The target is a DUF2171 domain-containing protein from Acetobacteraceae.

Target sequence: MTDVTQAMLGQDVIAAGSGRMGTLTAVNADGTIQITVDGPAESTFNIPLSWVQSTDGGKILLSHTVEDVQSYTPPA

Starting minibinder sequence: SPNPRGMSEAELDRYFLQLQKDVVRAIRRAPISDALKEKFTQRLDLAYVFFKDGGIEHKAEVALKAQELMAEVRREAAQ

Predicted complex (target, then binder):
């Protein structure tokens, strides 16, 4: 849907309904992206590319909330 | 332990900063699996994301959740 490329690594990731949650740190071959979350442990999450609503303005805008990221279970 | 609901926003900010450090240290020292450490660190980092964008009542609620996280870490470490 929205294209996310290697050139976008390092861009801010903005969750729906909130502010910046972290940084884009990988674009995976399996149709997911990796976010490194702001926080003391710098944890990562892999979420579906389909959750990317926009890459306009040098920011990765998600259609999903931080709660959605927290509860995401990758397919088996 | 302190009650986040009785704190000012400035007190919450200082308290949560210290609580994060304490939780990170507790996770690192716990004799638990790497997978469980990863789950705990993910919860802590997301708590930070929720905390920094919230008003005083939301910050207090998140701090309470972080206190629960610390208790869980301690329980797992004791098994």

Nothing here is measured; every structure and every effect on binding is a computed prediction.

Q: What does the replacement D45V do to the starting binder?

A: It greatly impairs predicted binding. Asp45, on the binder's second helix, hydrogen-bonds to the backbone of target Ala41, Glu42 and Ser43, and to the Ser43 side chain. Valine's side chain can make none of these bonds, which probably explains why the mutant has no reliable bound pose. The starting design remains the parent, meaning the best design so far.

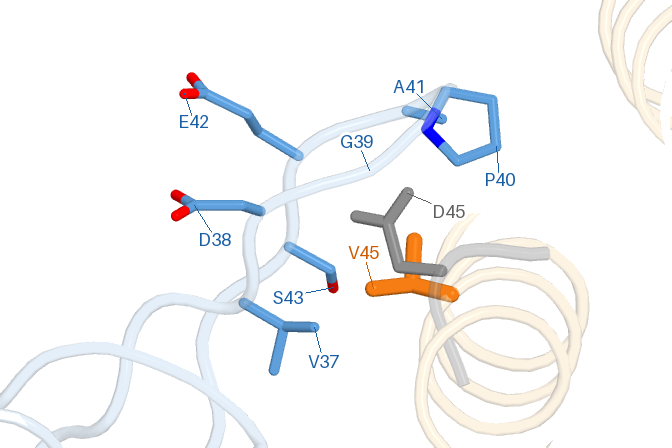
D45V beside target residues Val37 to Ser43, with the old side chain gray, the new one orange and the target's residues blue. Here and below, any dashes link polar atoms that lie close in one sampled model; a bond that most other predictions lack is treated as absent in the text.

Q: How does binding shift, if at all, with V24L/E38R?

A: It is predicted to shift sharply upward, and this mutant becomes the parent. On the first helix, Val24 touches target Pro40, while the longer leucine also reaches Ala41. On the second, Glu38 has no lasting partner, while arginine hydrogen-bonds to the backbone and side chain of target Thr44. Either replacement, or both, could account for the gain.

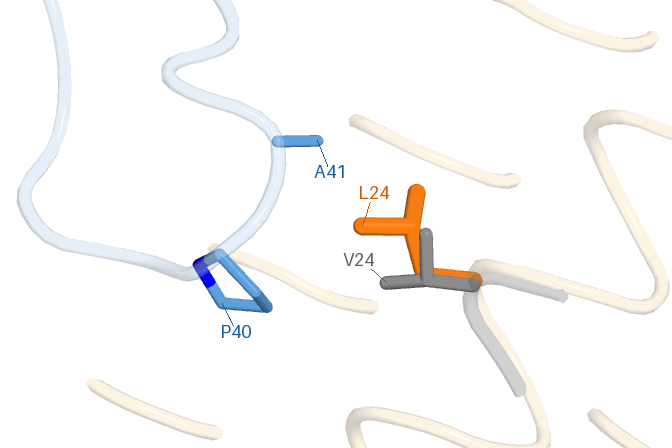
V24L beside target Pro40 and Ala41.

Q: Imagine a mutant that differs from the parent only by D53W. How would its affinity compare?

A: Its predicted affinity is comparable, so the parent stays. Asp53, on the second helix, only grazes target Ser18 and Gly19. Tryptophan lies against target Gly19 and Arg20 and hydrogen-bonds to the Arg20 backbone. Binder Lys52 loses its own bond to that backbone, so the changes may cancel.

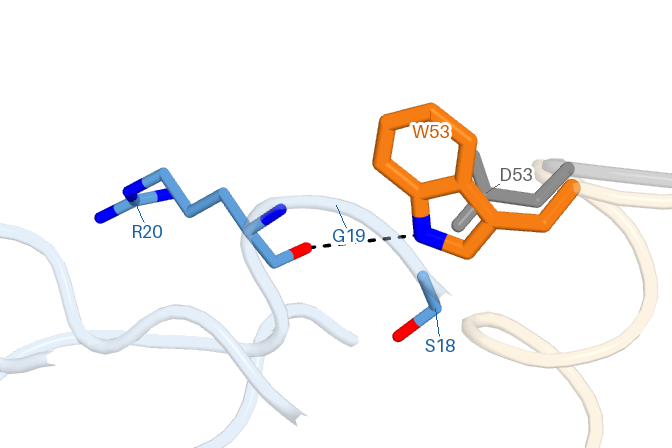
D53W beside target Ser18, Gly19 and Arg20.

Q: In which direction does V49F/K52Y push binding?

A: Downward, in the prediction, and neither replacement is kept. Phenylalanine at binder position 49 meets target Met21 and Val66, as valine does. Tyrosine at 52 finds no stable contact, giving up lysine's salt bridge to target Asp38 and its bond to the Arg20 backbone. That loss is a plausible cause, though phenylalanine's bulk may contribute.

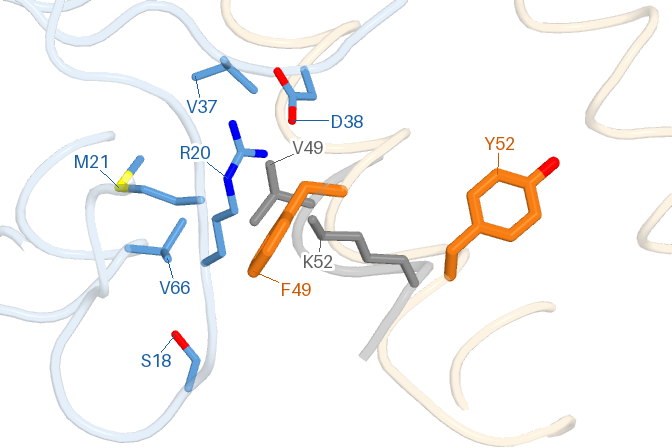
V49F/K52Y with target Arg20, Met21, Asp38 and Val66.

Q: What does F50L/D53W do to binding?

A: It enhances predicted binding, and both replacements pass into the new parent. Leu50 touches the target helix at Val66 and Glu67, as Phe50 does, and Trp53 covers target Ser18 to Arg20. Binder Leu46 also gains contact with target Val69, and binder Tyr48 with target Pro40. Since D53W alone changes little, the smaller leucine seems to matter, perhaps by letting the helix settle, with or without help from tryptophan.

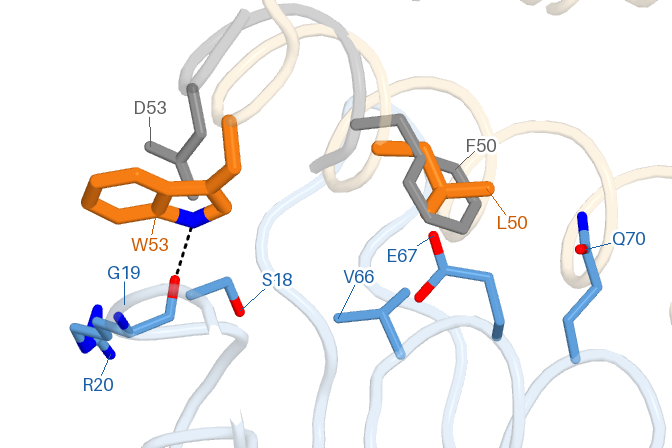
F50L/D53W with target Ser18 to Arg20, Val66, Glu67 and Gln70.

Q: Can you tell how binding shifts, if at all, with W53E?

A: It is computed to shift downward, so Trp53 stays. Glutamate touches and hydrogen-bonds to target Ser18, but loses tryptophan's contacts with Gly19 and Arg20. In this parent, a broad ring appears to suit that loop better than a smaller, charged group.

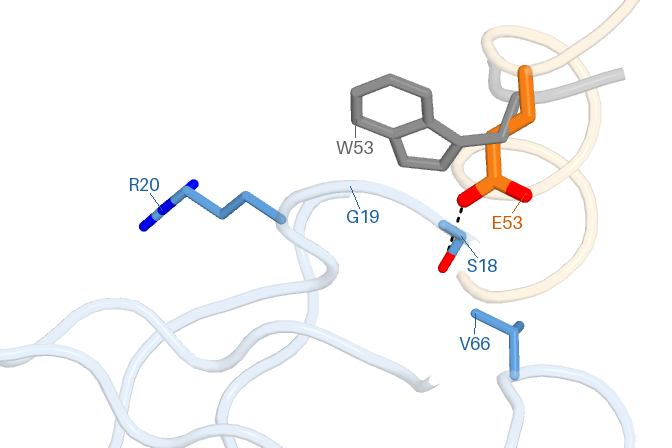
W53E with target Ser18, Gly19, Arg20 and Val66.

Q: Suppose the parent takes on Y48R/V49K. How would its affinity compare?

A: Its expected affinity is far lower, and the mutant is dropped. Binder Tyr48 lies along target Asp38, Gly39 and Pro40, while binder Val49 sits against target Met21, Asp38 and Val66. With two long, positively charged side chains there, no dependable pose emerges. Burying charge against a partly nonpolar surface is probably costly, but the two effects cannot be separated.

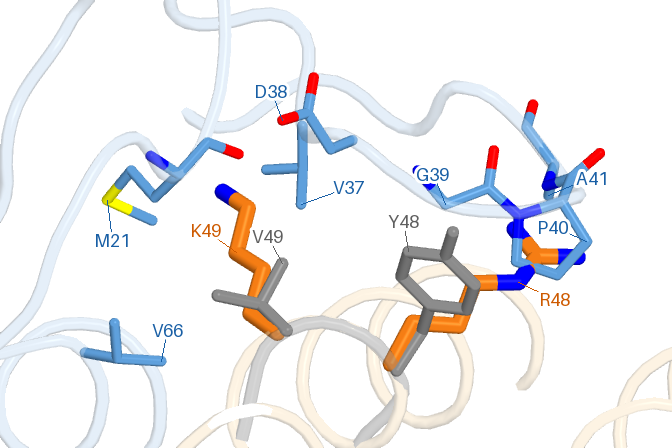
Y48R/V49K laid onto the parent's pose, with target Met21, Val37 to Ala41 and Val66.

Q: Which way does R28E/Y48H push binding?

A: Predicted binding stays about where it is, and the parent is retained. Arg28, on the binder's first helix, only brushes target Pro40 and Ala41, so little seems lost when glutamate makes no lasting contact. His48 keeps tyrosine's contacts with target Asp38 to Pro40.

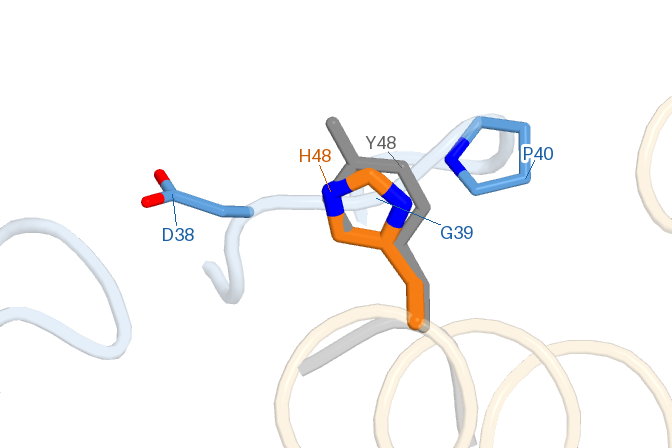
Y48H beside target Asp38, Gly39 and Pro40.

Q: What effect does Q42F/L44M have on binding?

A: It severely impairs modelled binding and is not kept. Phe42 touches target Val37 and Phe45, but glutamine's hydrogen bonds to Ser43 and Thr44 disappear. Met44 loses leucine's contact with target Pro40. Nearby, binder Thr41 loses its packing against target Ala41 and its backbone bond to Ser43, suggesting that the pair unsettles this whole stretch of the second helix.

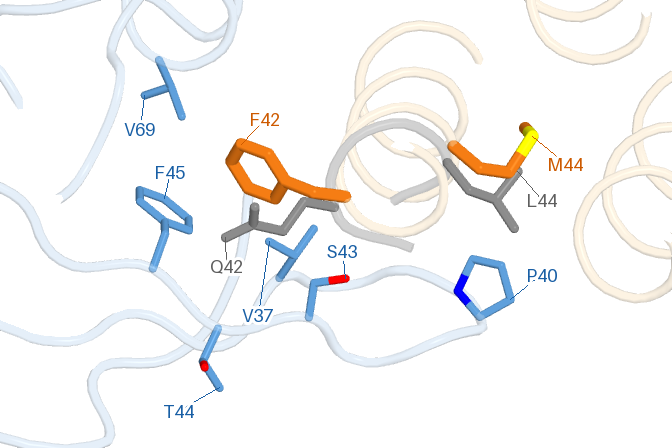
Q42F/L44M with target Val37, Pro40 and Ser43 to Phe45.

Q: Does binding shift with Y48H/W53G, and if so, how?

A: It shifts downward in the prediction, leaving the parent in place. His48 again preserves tyrosine's contacts. Gly53, having no side chain, lets go of target Ser18 to Arg20, and binder Leu24 also loses target Ala41. The contacts point toward the missing tryptophan as the likelier cause.

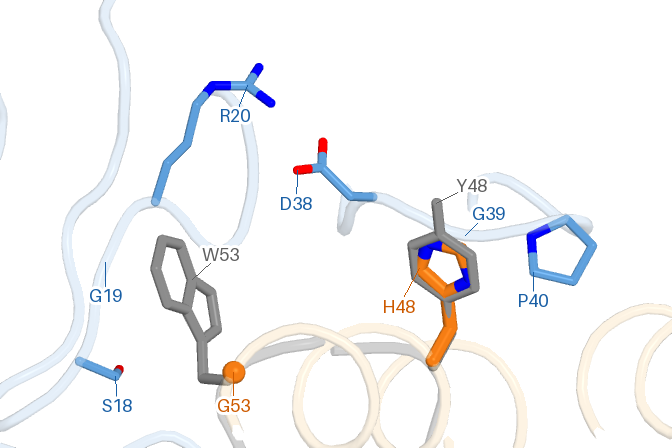
Y48H/W53G with target Ser18 to Arg20 and Asp38 to Pro40.

Q: Picture the parent with L24Y/D45Y. How would its affinity compare?

A: Its predicted affinity is much lower, so the parent stands. Binder Leu24 and Asp45 both engage the target loop around Ala41, and with tyrosines in their place no convincing pose is found. As with D45V, losing aspartate's hydrogen bonds is a likely reason, though either large ring might also crowd the loop.

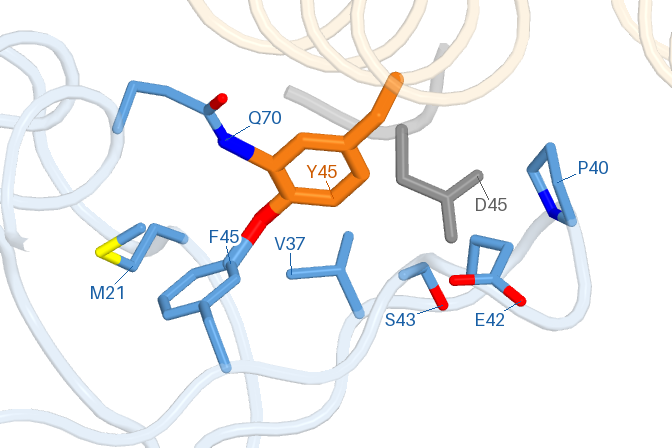
D45Y with target residues including Val37, Pro40, Glu42, Ser43 and Phe45.

Q: In which direction does K52L push binding?

A: Downward, as computed, so Lys52 stays. Leucine makes no steady contact and cannot replace the salt bridge to target Asp38 or the hydrogen bond to the Arg20 backbone. Together with V49F/K52Y, this suggests that the position benefits from lysine's charged tip.

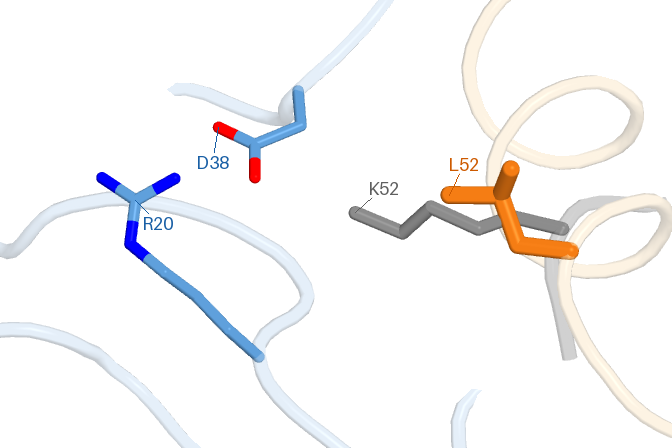
K52L beside target Arg20 and Asp38.

Q: What does Y48H do to binding on its own?

A: It leaves predicted binding essentially unchanged, and the parent keeps Tyr48. Either flat ring rests against target Asp38, Gly39 and Pro40, so tyrosine's hydroxyl appears dispensable. This also supports attributing the decline of Y48H/W53G to the glycine.

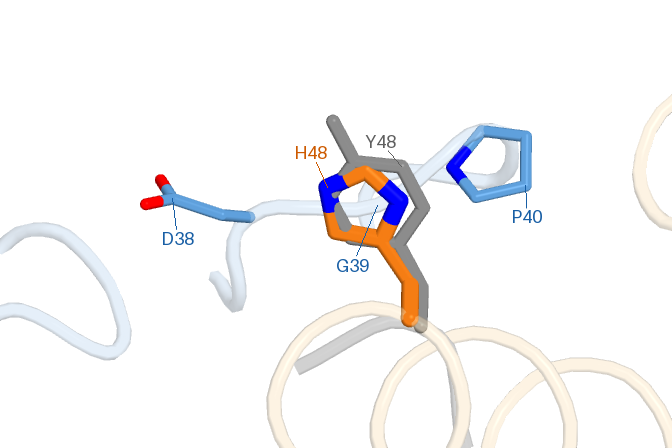
Y48H with target Asp38, Gly39 and Pro40.

Q: How, if at all, does binding shift with H58K?

A: It is predicted to shift upward, making this mutant the parent. His58, on the binder's third helix, has no consistent contact with the target. Lysine is longer and reliably positive, and it forms a salt bridge with target Glu67, the probable source of the gain.

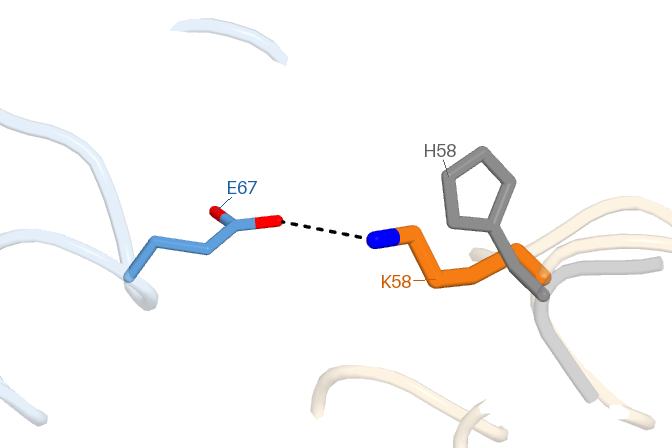
H58K beside target Glu67.

Q: Imagine changing this parent only by Y48L. How would its affinity compare?

A: Its modelled affinity is lower, so tyrosine stays. Leucine only skims target Asp38 to Pro40. Binder Gln42 gains contact with target Ser43, but binder Gln20 and Leu24 lose target Pro40 and Ala41 respectively, and the Lys52 salt bridge breaks. A branched side chain seems to support this loop less well than the flat ring of tyrosine or histidine.

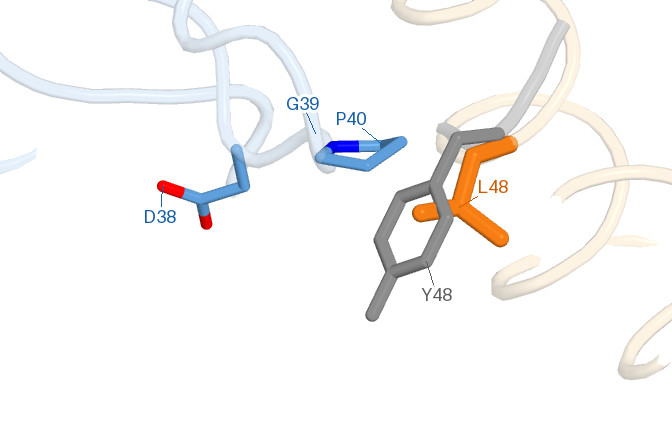
Y48L beside target Asp38, Gly39 and Pro40.

Q: Which way does T41K/Y48H push binding?

A: Neither way appreciably, by prediction, and the parent is unchanged. His48 keeps the ring contacts. Lys41 still touches target Ala41 but loses threonine's hydrogen bonds to Ser43, and binder Arg38 loses its bonds to target Thr44. The contacts do not explain why these losses cost so little.

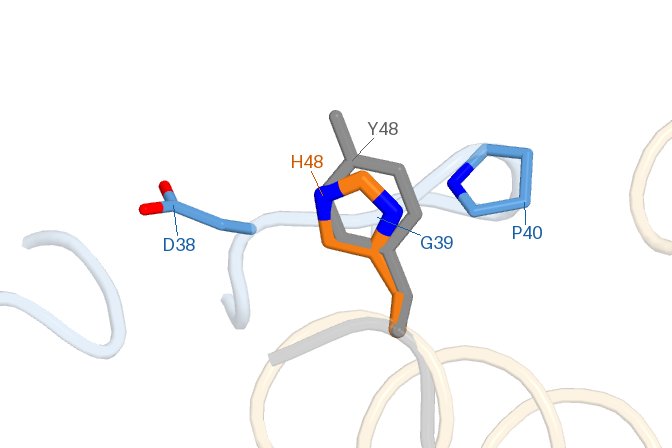
Y48H next to target Asp38, Gly39 and Pro40.

The best design carries V24L/E38R/F50L/D53W/H58K. It is predicted to bind far better than the start, with a confidently modelled interface.

Its sequence: SPNPRGMSEAELDRYFLQLQKDVLRAIRRAPISDALKRKFTQRLDLAYVLFKWGGIEKKAEVALKAQELMAEVRREAAQ

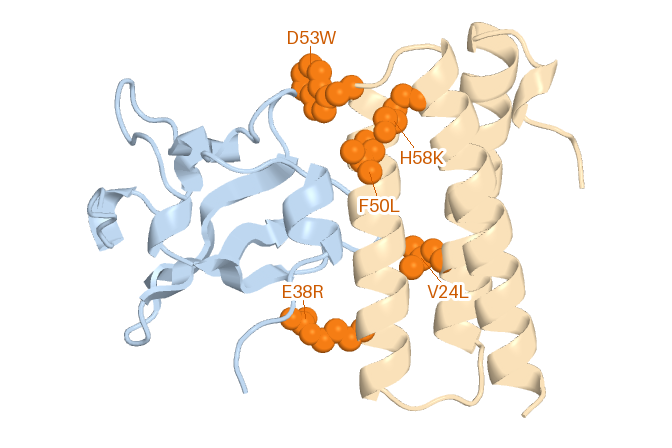
The final complex, with the target pale blue, the binder pale orange and the side chains that differ from the start as orange spheres.

Against this target, the predictions favor a binder whose second helix grips the stretch from target Val37 to Phe45. They favor aspartate at binder position 45 for hydrogen bonds to the loop backbone, and a flat ring, tyrosine or histidine, at 48. Binder Gln42 with Leu44, and Leu24 with Arg38, each combine hydrogen bonding with nonpolar packing, though the evidence for them comes only from paired replacements.

Around that core, the predictions favor modest nonpolar side chains, binder Val49 and Leu50, against target Val66, with binder Trp53 accompanying Leu50 and covering the target loop at Gly19. Lysines at binder positions 52 and 58 suit target Asp38 and Glu67, while positions 28 and 41 appear more tolerant.

The predictions argue against nonpolar or aromatic residues at binder positions 45 and 52, leucine at 48, glutamate or glycine at 53, paired positive charges at 48 and 49, and phenylalanine at 42 combined with methionine at 44.